# A nanobody against a MerR family transcriptional regulator

The surface this nanobody covers is mostly helical, with a short loop and a mixture of charged, polar and hydrophobic side chains. It belongs to a MerR family transcriptional regulator from Bacilli.

Target sequence: MHTTDRTIGEAAAHFGLPESTLRYYEKKGLLPGLGRDEAGRRVFSEFHMTLLQVILNLKRTNMPLGSIRQYVEWVVEGEQTTPLRLDMMLKHRQAVLDEIEIMHEALDGIDIKIARYEDRVSGWRKSRTDEENASGEEAAHTSYRKEVHP

Starting nanobody: EVQLVESGGGLVQPGGSLTLSCAASGFTSDYNIEAWYRQAPGKKRELVAYIMEDGSTFYMDSVKGRFTISRDNAKNSVYLQMNSLRAEDTAVYYCAKLVEIERGSRSEYQRYWGQGTLVTVSS

Predicted starting complex, target first:
Amino acid sequence: MHTTDRTIGEAAAHFGLPESTLRYYEKKGLLPGLGRDEAGRRVFSEFHMTLLQVILNLKRTNMPLGSIRQYVEWVVEGEQTTPLRLDMMLKHRQAVLDEIEIMHEALDGIDIKIARYEDRVSGWRKSRTDEENASGEEAAHTSYRKEVHP
Amino acid sequence: EVQLVESGGGLVQPGGSLTLSCAASGFTSDYNIEAWYRQAPGKKRELVAYIMEDGSTFYMDSVKGRFTISRDNAKNSVYLQMNSLRAEDTAVYYCAKLVEIERGSRSEYQRYWGQGTLVTVSS
């Protein structure tokens, strides 16, 4: 019993996507061999649901659409393309790692700026407190993070 | 304009040999994978052999030991040496080239096809 076959609406709901996105993927060659029921409606098999999951992971990690299509074409061509698919995924993995490193470097720069601004604000509060006498008005540490642009 | 031009097809007797050539022009990428596909009448196109960027070669089982894929980077050409030909090798043979096109920090793969060259192995 093929209890996992789905309509386009069910497939879209499963992945949290618009139906138009799935139609677009079919148009772009990412969903080969979609079946049709008696009413001509698209039928998503377990193969298509598994393939969609892979496609979305690749898109989330910024693989270009043409590369995703090439991957899908190799899947359809059969097991002999496995070395080609492996090579693509290894290169993609490295590209993702490189982007993660770029993001870490950018975050380090942001952290440096945050630390400098925290020091300045702390100094301003101490200077104002010293000018206004000793008091119970110790400057509370005020978060300026919502003014640090994300 | 990118272009792939196959040549070397023809009529040959069983047990004979042919060398197919695929000349590439207009490609600027240094990172390429080249392949030969074939399509017999009434059959779907099937991958015959390919050569990866590092020179590793792969063959479908039915041609292993009889066919050899090779590359000449100086001539921008890829070859398929076909020996011990059999009737079941009769097909239109297509050259394919996969190139890597840089798009910002990522690469996009694009596959290009030649027009095909007919190989007929007649008993």

All structures and binding effects described here are computed, and none is measured. Numbering runs sequentially along each chain, without an antibody scheme, and residues belong to the binder unless marked as the target's. Each step is compared with the reference, the best design so far.

1. What does L98S+R111K, in CDR3, do to the starting design? It gives a predicted gain and becomes the reference. L98 rests against target Q70 and W74, whereas S98 hydrogen-bonds to that glutamine. K111 keeps the salt bridge to target E73 but loses the one to target E77. Elsewhere, I33 reaches target W74, Y50 meets target T81, and E100 pairs with target K91. These additions may outweigh the lost contacts, though neither mutation can be credited alone.

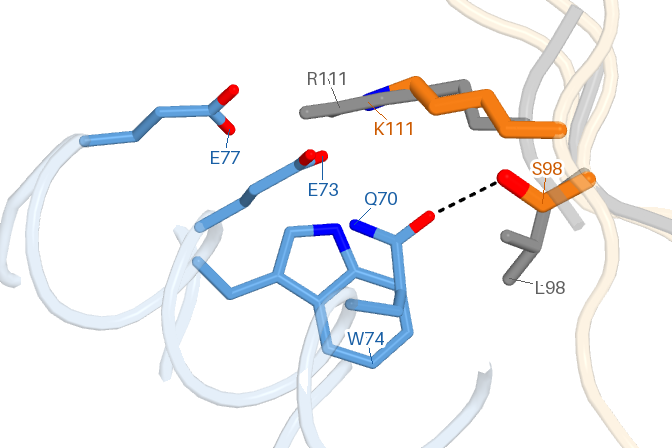
L98S and R111K beside target Q70, E73, W74 and E77, with old side chains gray, new ones orange and target residues blue. Here and below, any dashes link polar atoms that lie close in one sampled model; only those that persist from model to model count as bonds in the text.

2. How does F58N+K111R compare? It ranks better, and both mutations are carried forward. R111 again bridges target E73 and E77, plausibly because its broad charged group spans neighbouring acids more easily than lysine's. In CDR2, position 58 gives up packing against target P83 and only grazes target Q80. Framework L47 now rests on that glutamine, while Y50 leaves target T81.

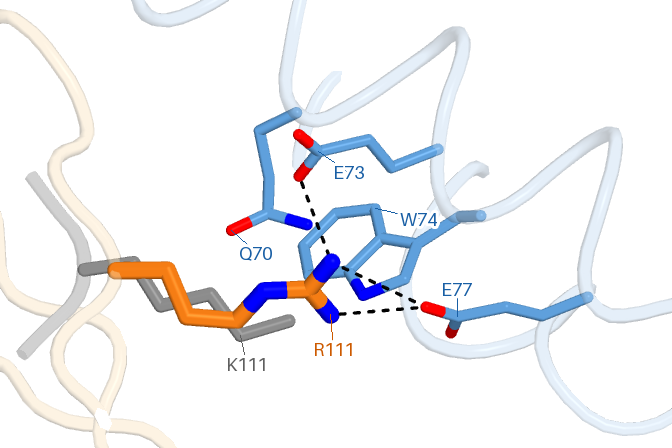
K111R with target Q70, E73, W74 and E77.

3. What follows from Y31S+R111G? Predicted affinity decreases sharply. In CDR1, Y31 hydrogen-bonds to target D87 and lies against target K91, while serine scarcely reaches the lysine. Glycine at 111 removes the salt bridges to target E73 and E77. Either loss could account for the result.

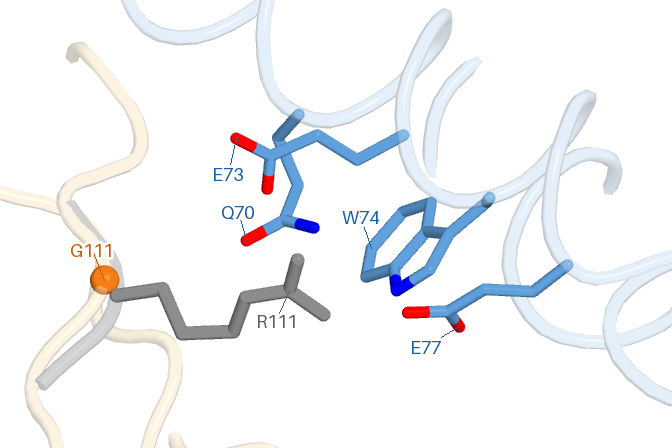
R111G near target Q70, E73 and E77.

4. Where does M52Y+Y109H rank? Far worse than the reference. M52 in CDR2 lies across target P83, L84 and D87, and tyrosine retains only the leucine contact. In CDR3, H109 keeps the backbone hydrogen bond to target S67 and adds a side-chain bond there, but loses target W74. The extra bond apparently cannot make up for reduced packing at the two sites.

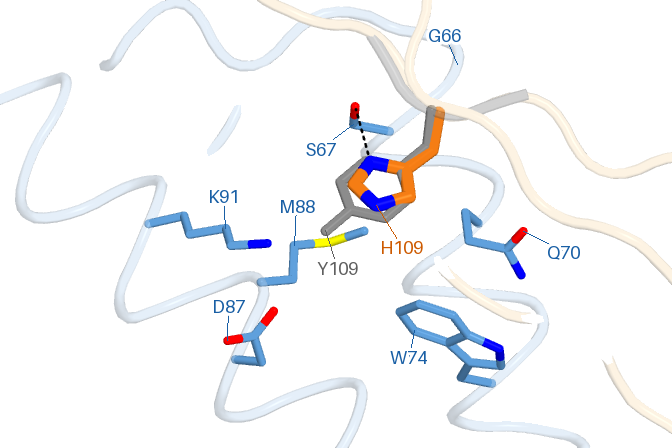
Y109H among target S67, Q70, W74 and M88.

5. And what of Y50P+Y109N? The predicted loss is large. In CDR2, P50 still touches target L84 but lacks tyrosine's hydrogen bond to the backbone of target Q80. N109, like histidine, adds a bond to target S67 and gives up target W74. I33 also loses that tryptophan, and M52 loses target P83, suggesting a disturbance that spreads beyond the mutated positions.

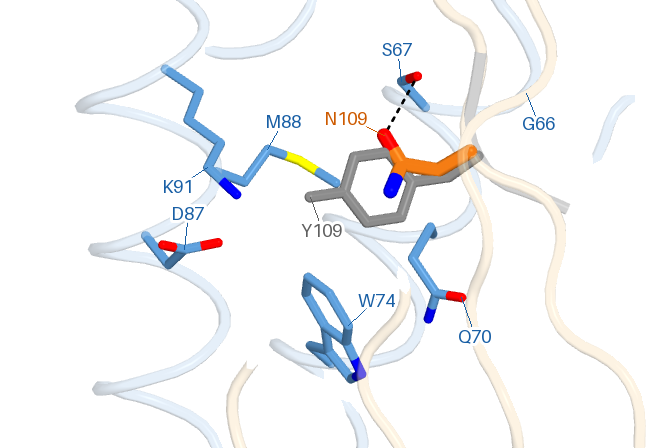
Y109N with target S67, Q70, W74 and M88.

6. Which way does Y31R+R106H move predicted affinity? Steeply down. R31 replaces tyrosine's contacts with a positive charge close to target K91, where repulsion is likely. In CDR3, R106 bonds to the backbone of target T61 and N62 and forms a salt bridge with target E99. The shorter histidine keeps the bond to target N62, loses target T61 and A95, and offers the glutamate a hydrogen bond in place of the charge pair.

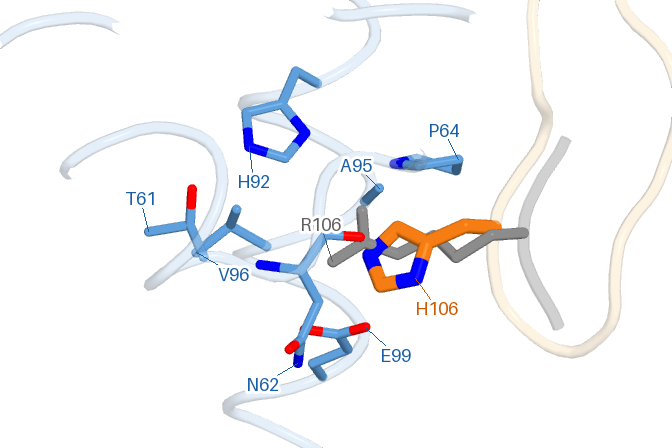
R106H beside target T61, N62, P64, A95 and E99.

7. What should we expect of N58F+R106E? It is predicted to be strongly deleterious. F58 regains target P83, but E106 merely brushes target P64, and E100 loses its salt bridge to target K91. Glutamate cannot donate arginine's hydrogen bonds to the target backbone and shares the charge of target E99. That makes it the likelier cause, although the pair does not isolate it.

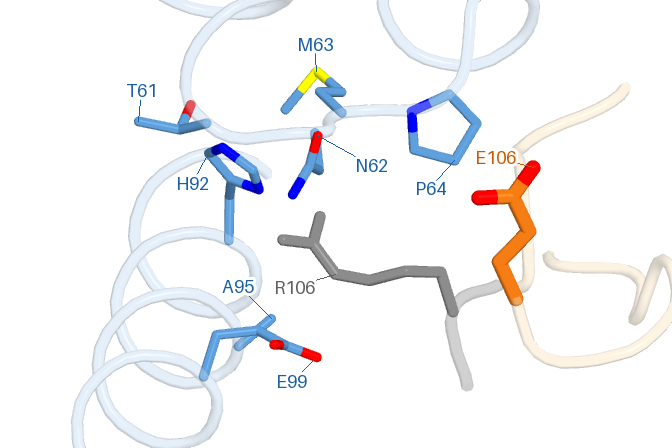
R106E near target T61, N62, P64 and E99.

8. How does Y50H+S107T fare? It ranks much worse. H50 contacts target P83 and L84 but misses the backbone of target Q80, while L47 picks up target T81. Position 107 in CDR3 only skims target P64 and S67 with either side chain, so the missing tyrosine hydrogen bond is the most evident candidate for the loss.

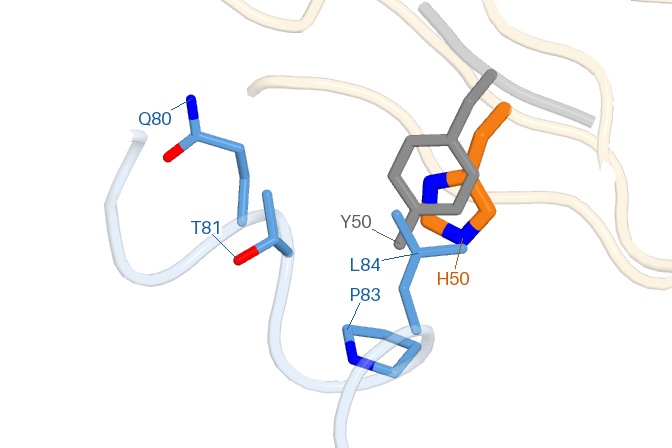
Y50H with target Q80, T81, P83 and L84.

9. What is the effect of S98T+S107Q? Predicted affinity increases, and this design becomes the reference. T98 preserves the hydrogen bond to target Q70 and also nestles against it, as threonine's extra methyl group might allow. Q107 remains at the fringe, and R106 gains contact with target P64. A closer fit at 98 is a reasonable explanation, but glutamine may contribute too.

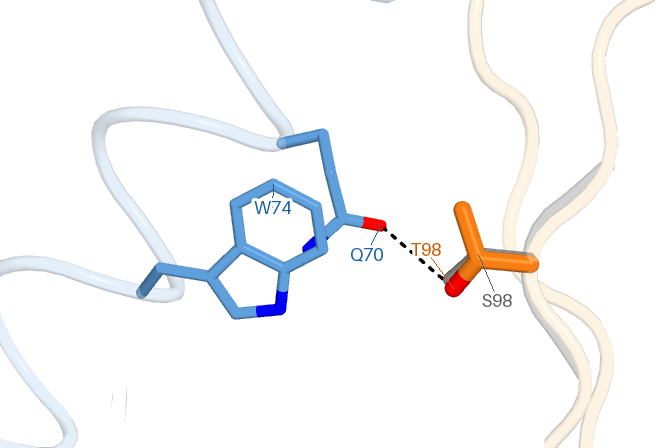
S98T beside target Q70 and W74.

10. What happens with E108N+R111E? There is a large predicted loss. In the reference, E108 in CDR3 lies against target P64 and G66 and bonds to the glycine's backbone, while R111 pairs with target E73 and E77. The variant cannot be placed reliably on the target, so its contacts are unknown. Repulsion between E111 and those acids is plausible, but only an inference.

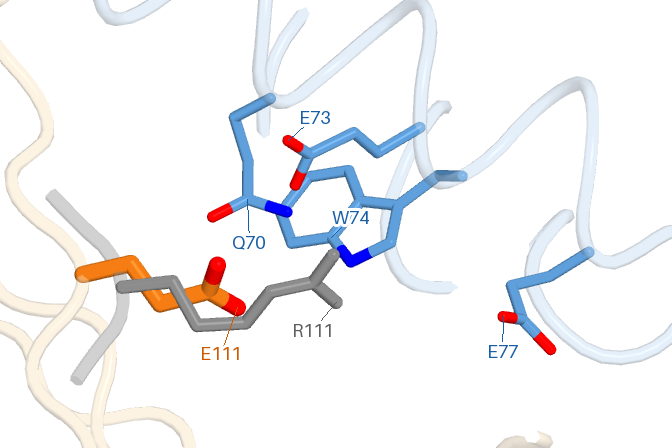
R111E with target Q70, E73, W74 and E77.

11. Does M52G+S105T change the ranking? Yes, it ranks worse. Glycine gives up methionine's packing on target P83, L84 and D87, and Y50 no longer leans on target Q80. In CDR3, S105 hardly reaches target E99, and T105 makes no lasting contact. With so little changing at 105, removal of the methionine probably matters more.

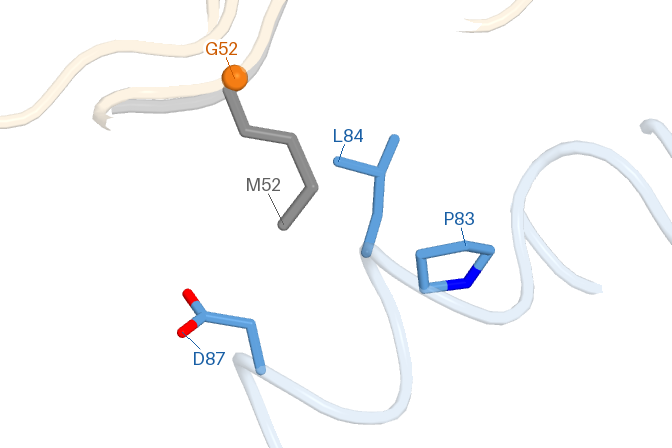
M52G beside target P83, L84 and D87.

12. How does R106Y+E108D turn out? Predicted affinity decreases greatly. Y106 lies against target N62, P64 and E99 without arginine's salt bridge or its bonds to the target backbone. D108 keeps glutamate's contacts and adds hydrogen bonding to target S67. Around target Q80, L47 gains a backbone bond, while N58 loses a hydrogen bond present in the reference and Y50 loses packing. The new bonds seem a poor exchange for those lost.

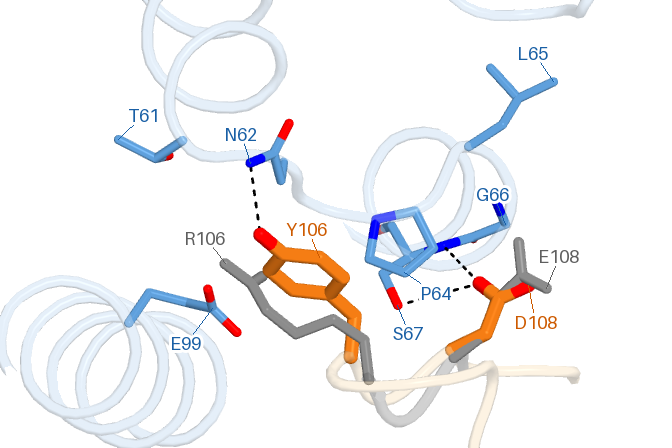
R106Y and E108D among target T61, N62, P64, G66, S67 and E99.

13. What about Y50E+E100D? This pair is predicted to be highly deleterious. No dependable binding arrangement emerges, so new contacts cannot explain it. In the reference, Y50 rests on target Q80 and L84, and E100 in CDR3 pairs with target K91. A charge beside the leucine may be costly, and the shorter aspartate may struggle to reach the lysine.

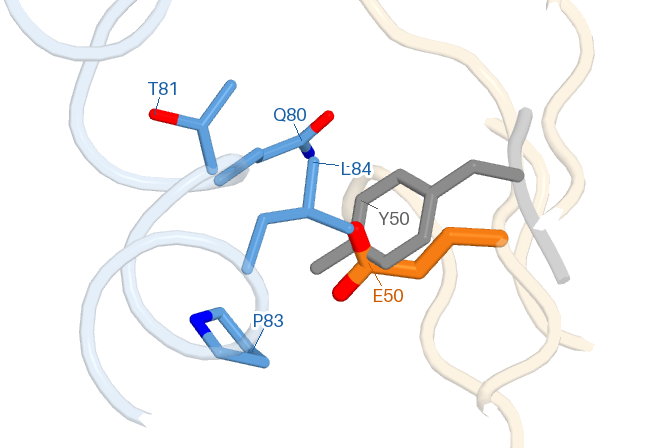
Y50E near target Q80, T81, P83 and L84.

14. Where does Y31F+E108N leave predicted affinity? Far below the reference. F31 still lies against target K91 but has no hydroxyl for target D87. N108 keeps target P64 and the bond to the backbone of target G66, while losing packing on that glycine. Q107 gains a backbone bond to target S67. The missing hydroxyl or charge may matter, but these modest contact changes do not fully explain so large an effect.

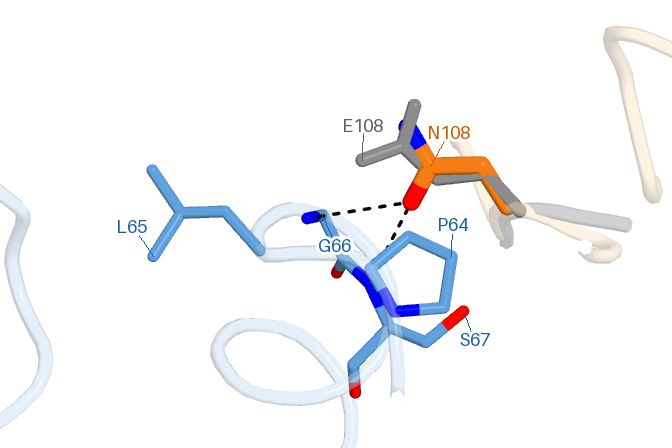
E108N beside target P64, L65, G66 and S67.

15. What comes of Y31I+N58E? The result is a predicted loss. I31 has no stable contact to replace tyrosine's with target D87 and K91. E58 trades the hydrogen bond to target Q80 for packing on target P83. Y50 also loses packing on target Q80, and R111 on target E73. As with phenylalanine at 58, reaching the proline seems insufficient to offset what is lost.

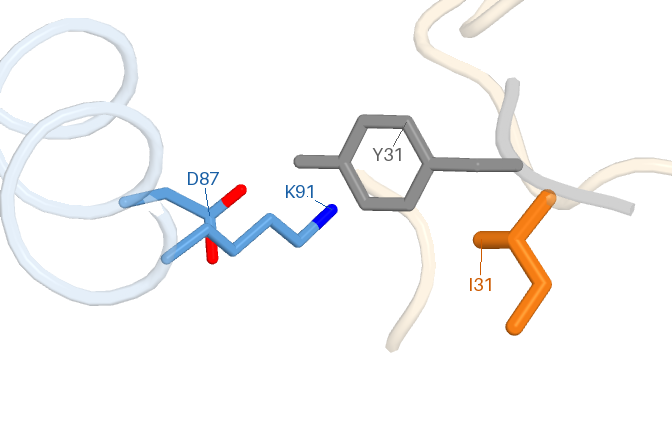
Y31I with target D87 and K91.

The best design overall is the one from step 9. It carries F58N+L98T+S107Q relative to the start, ranks far better than that design, and has a confidently predicted interface.

Final sequence: EVQLVESGGGLVQPGGSLTLSCAASGFTSDYNIEAWYRQAPGKKRELVAYIMEDGSTNYMDSVKGRFTISRDNAKNSVYLQMNSLRAEDTAVYYCAKTVEIERGSRQEYQRYWGQGTLVTVSS

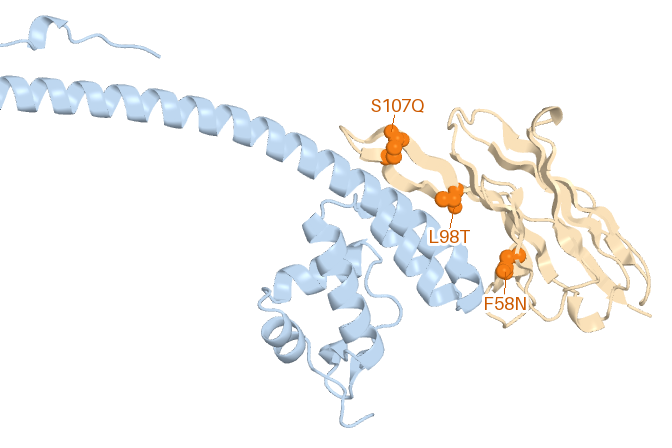
The whole final complex, with the target pale blue, the binder pale orange and side chains that differ from the start as orange spheres.

What, then, does this target want from a binder? Because mutations come in pairs, preferences at single positions remain inferences. In CDR3, the predictions favor arginine at 106, reaching target E99 and the backbone of target T61 and N62, and arginine at 111, spanning target E73 and E77. They also favor a small hydroxyl-bearing residue at 98 for target Q70, tyrosine at 109 against target W74 and M88, and glutamates at 100 and 108, facing target K91 and G66 respectively.

Outside CDR3, the predictions favor tyrosines at 31 and 50, which combine packing with hydrogen bonds to target D87 and Q80 respectively. Flexible methionine at 52 suits the patch around target P83 and L84, and asparagine at 58 suits target Q80. I33, Y37 and L47 also line the interface, but no step varies them.

The predictions weigh against acids at 106 or 111, a positive charge at 31, stripping the side chain from 52, and replacing tyrosine at 31, 50 or 109, even with another aromatic ring.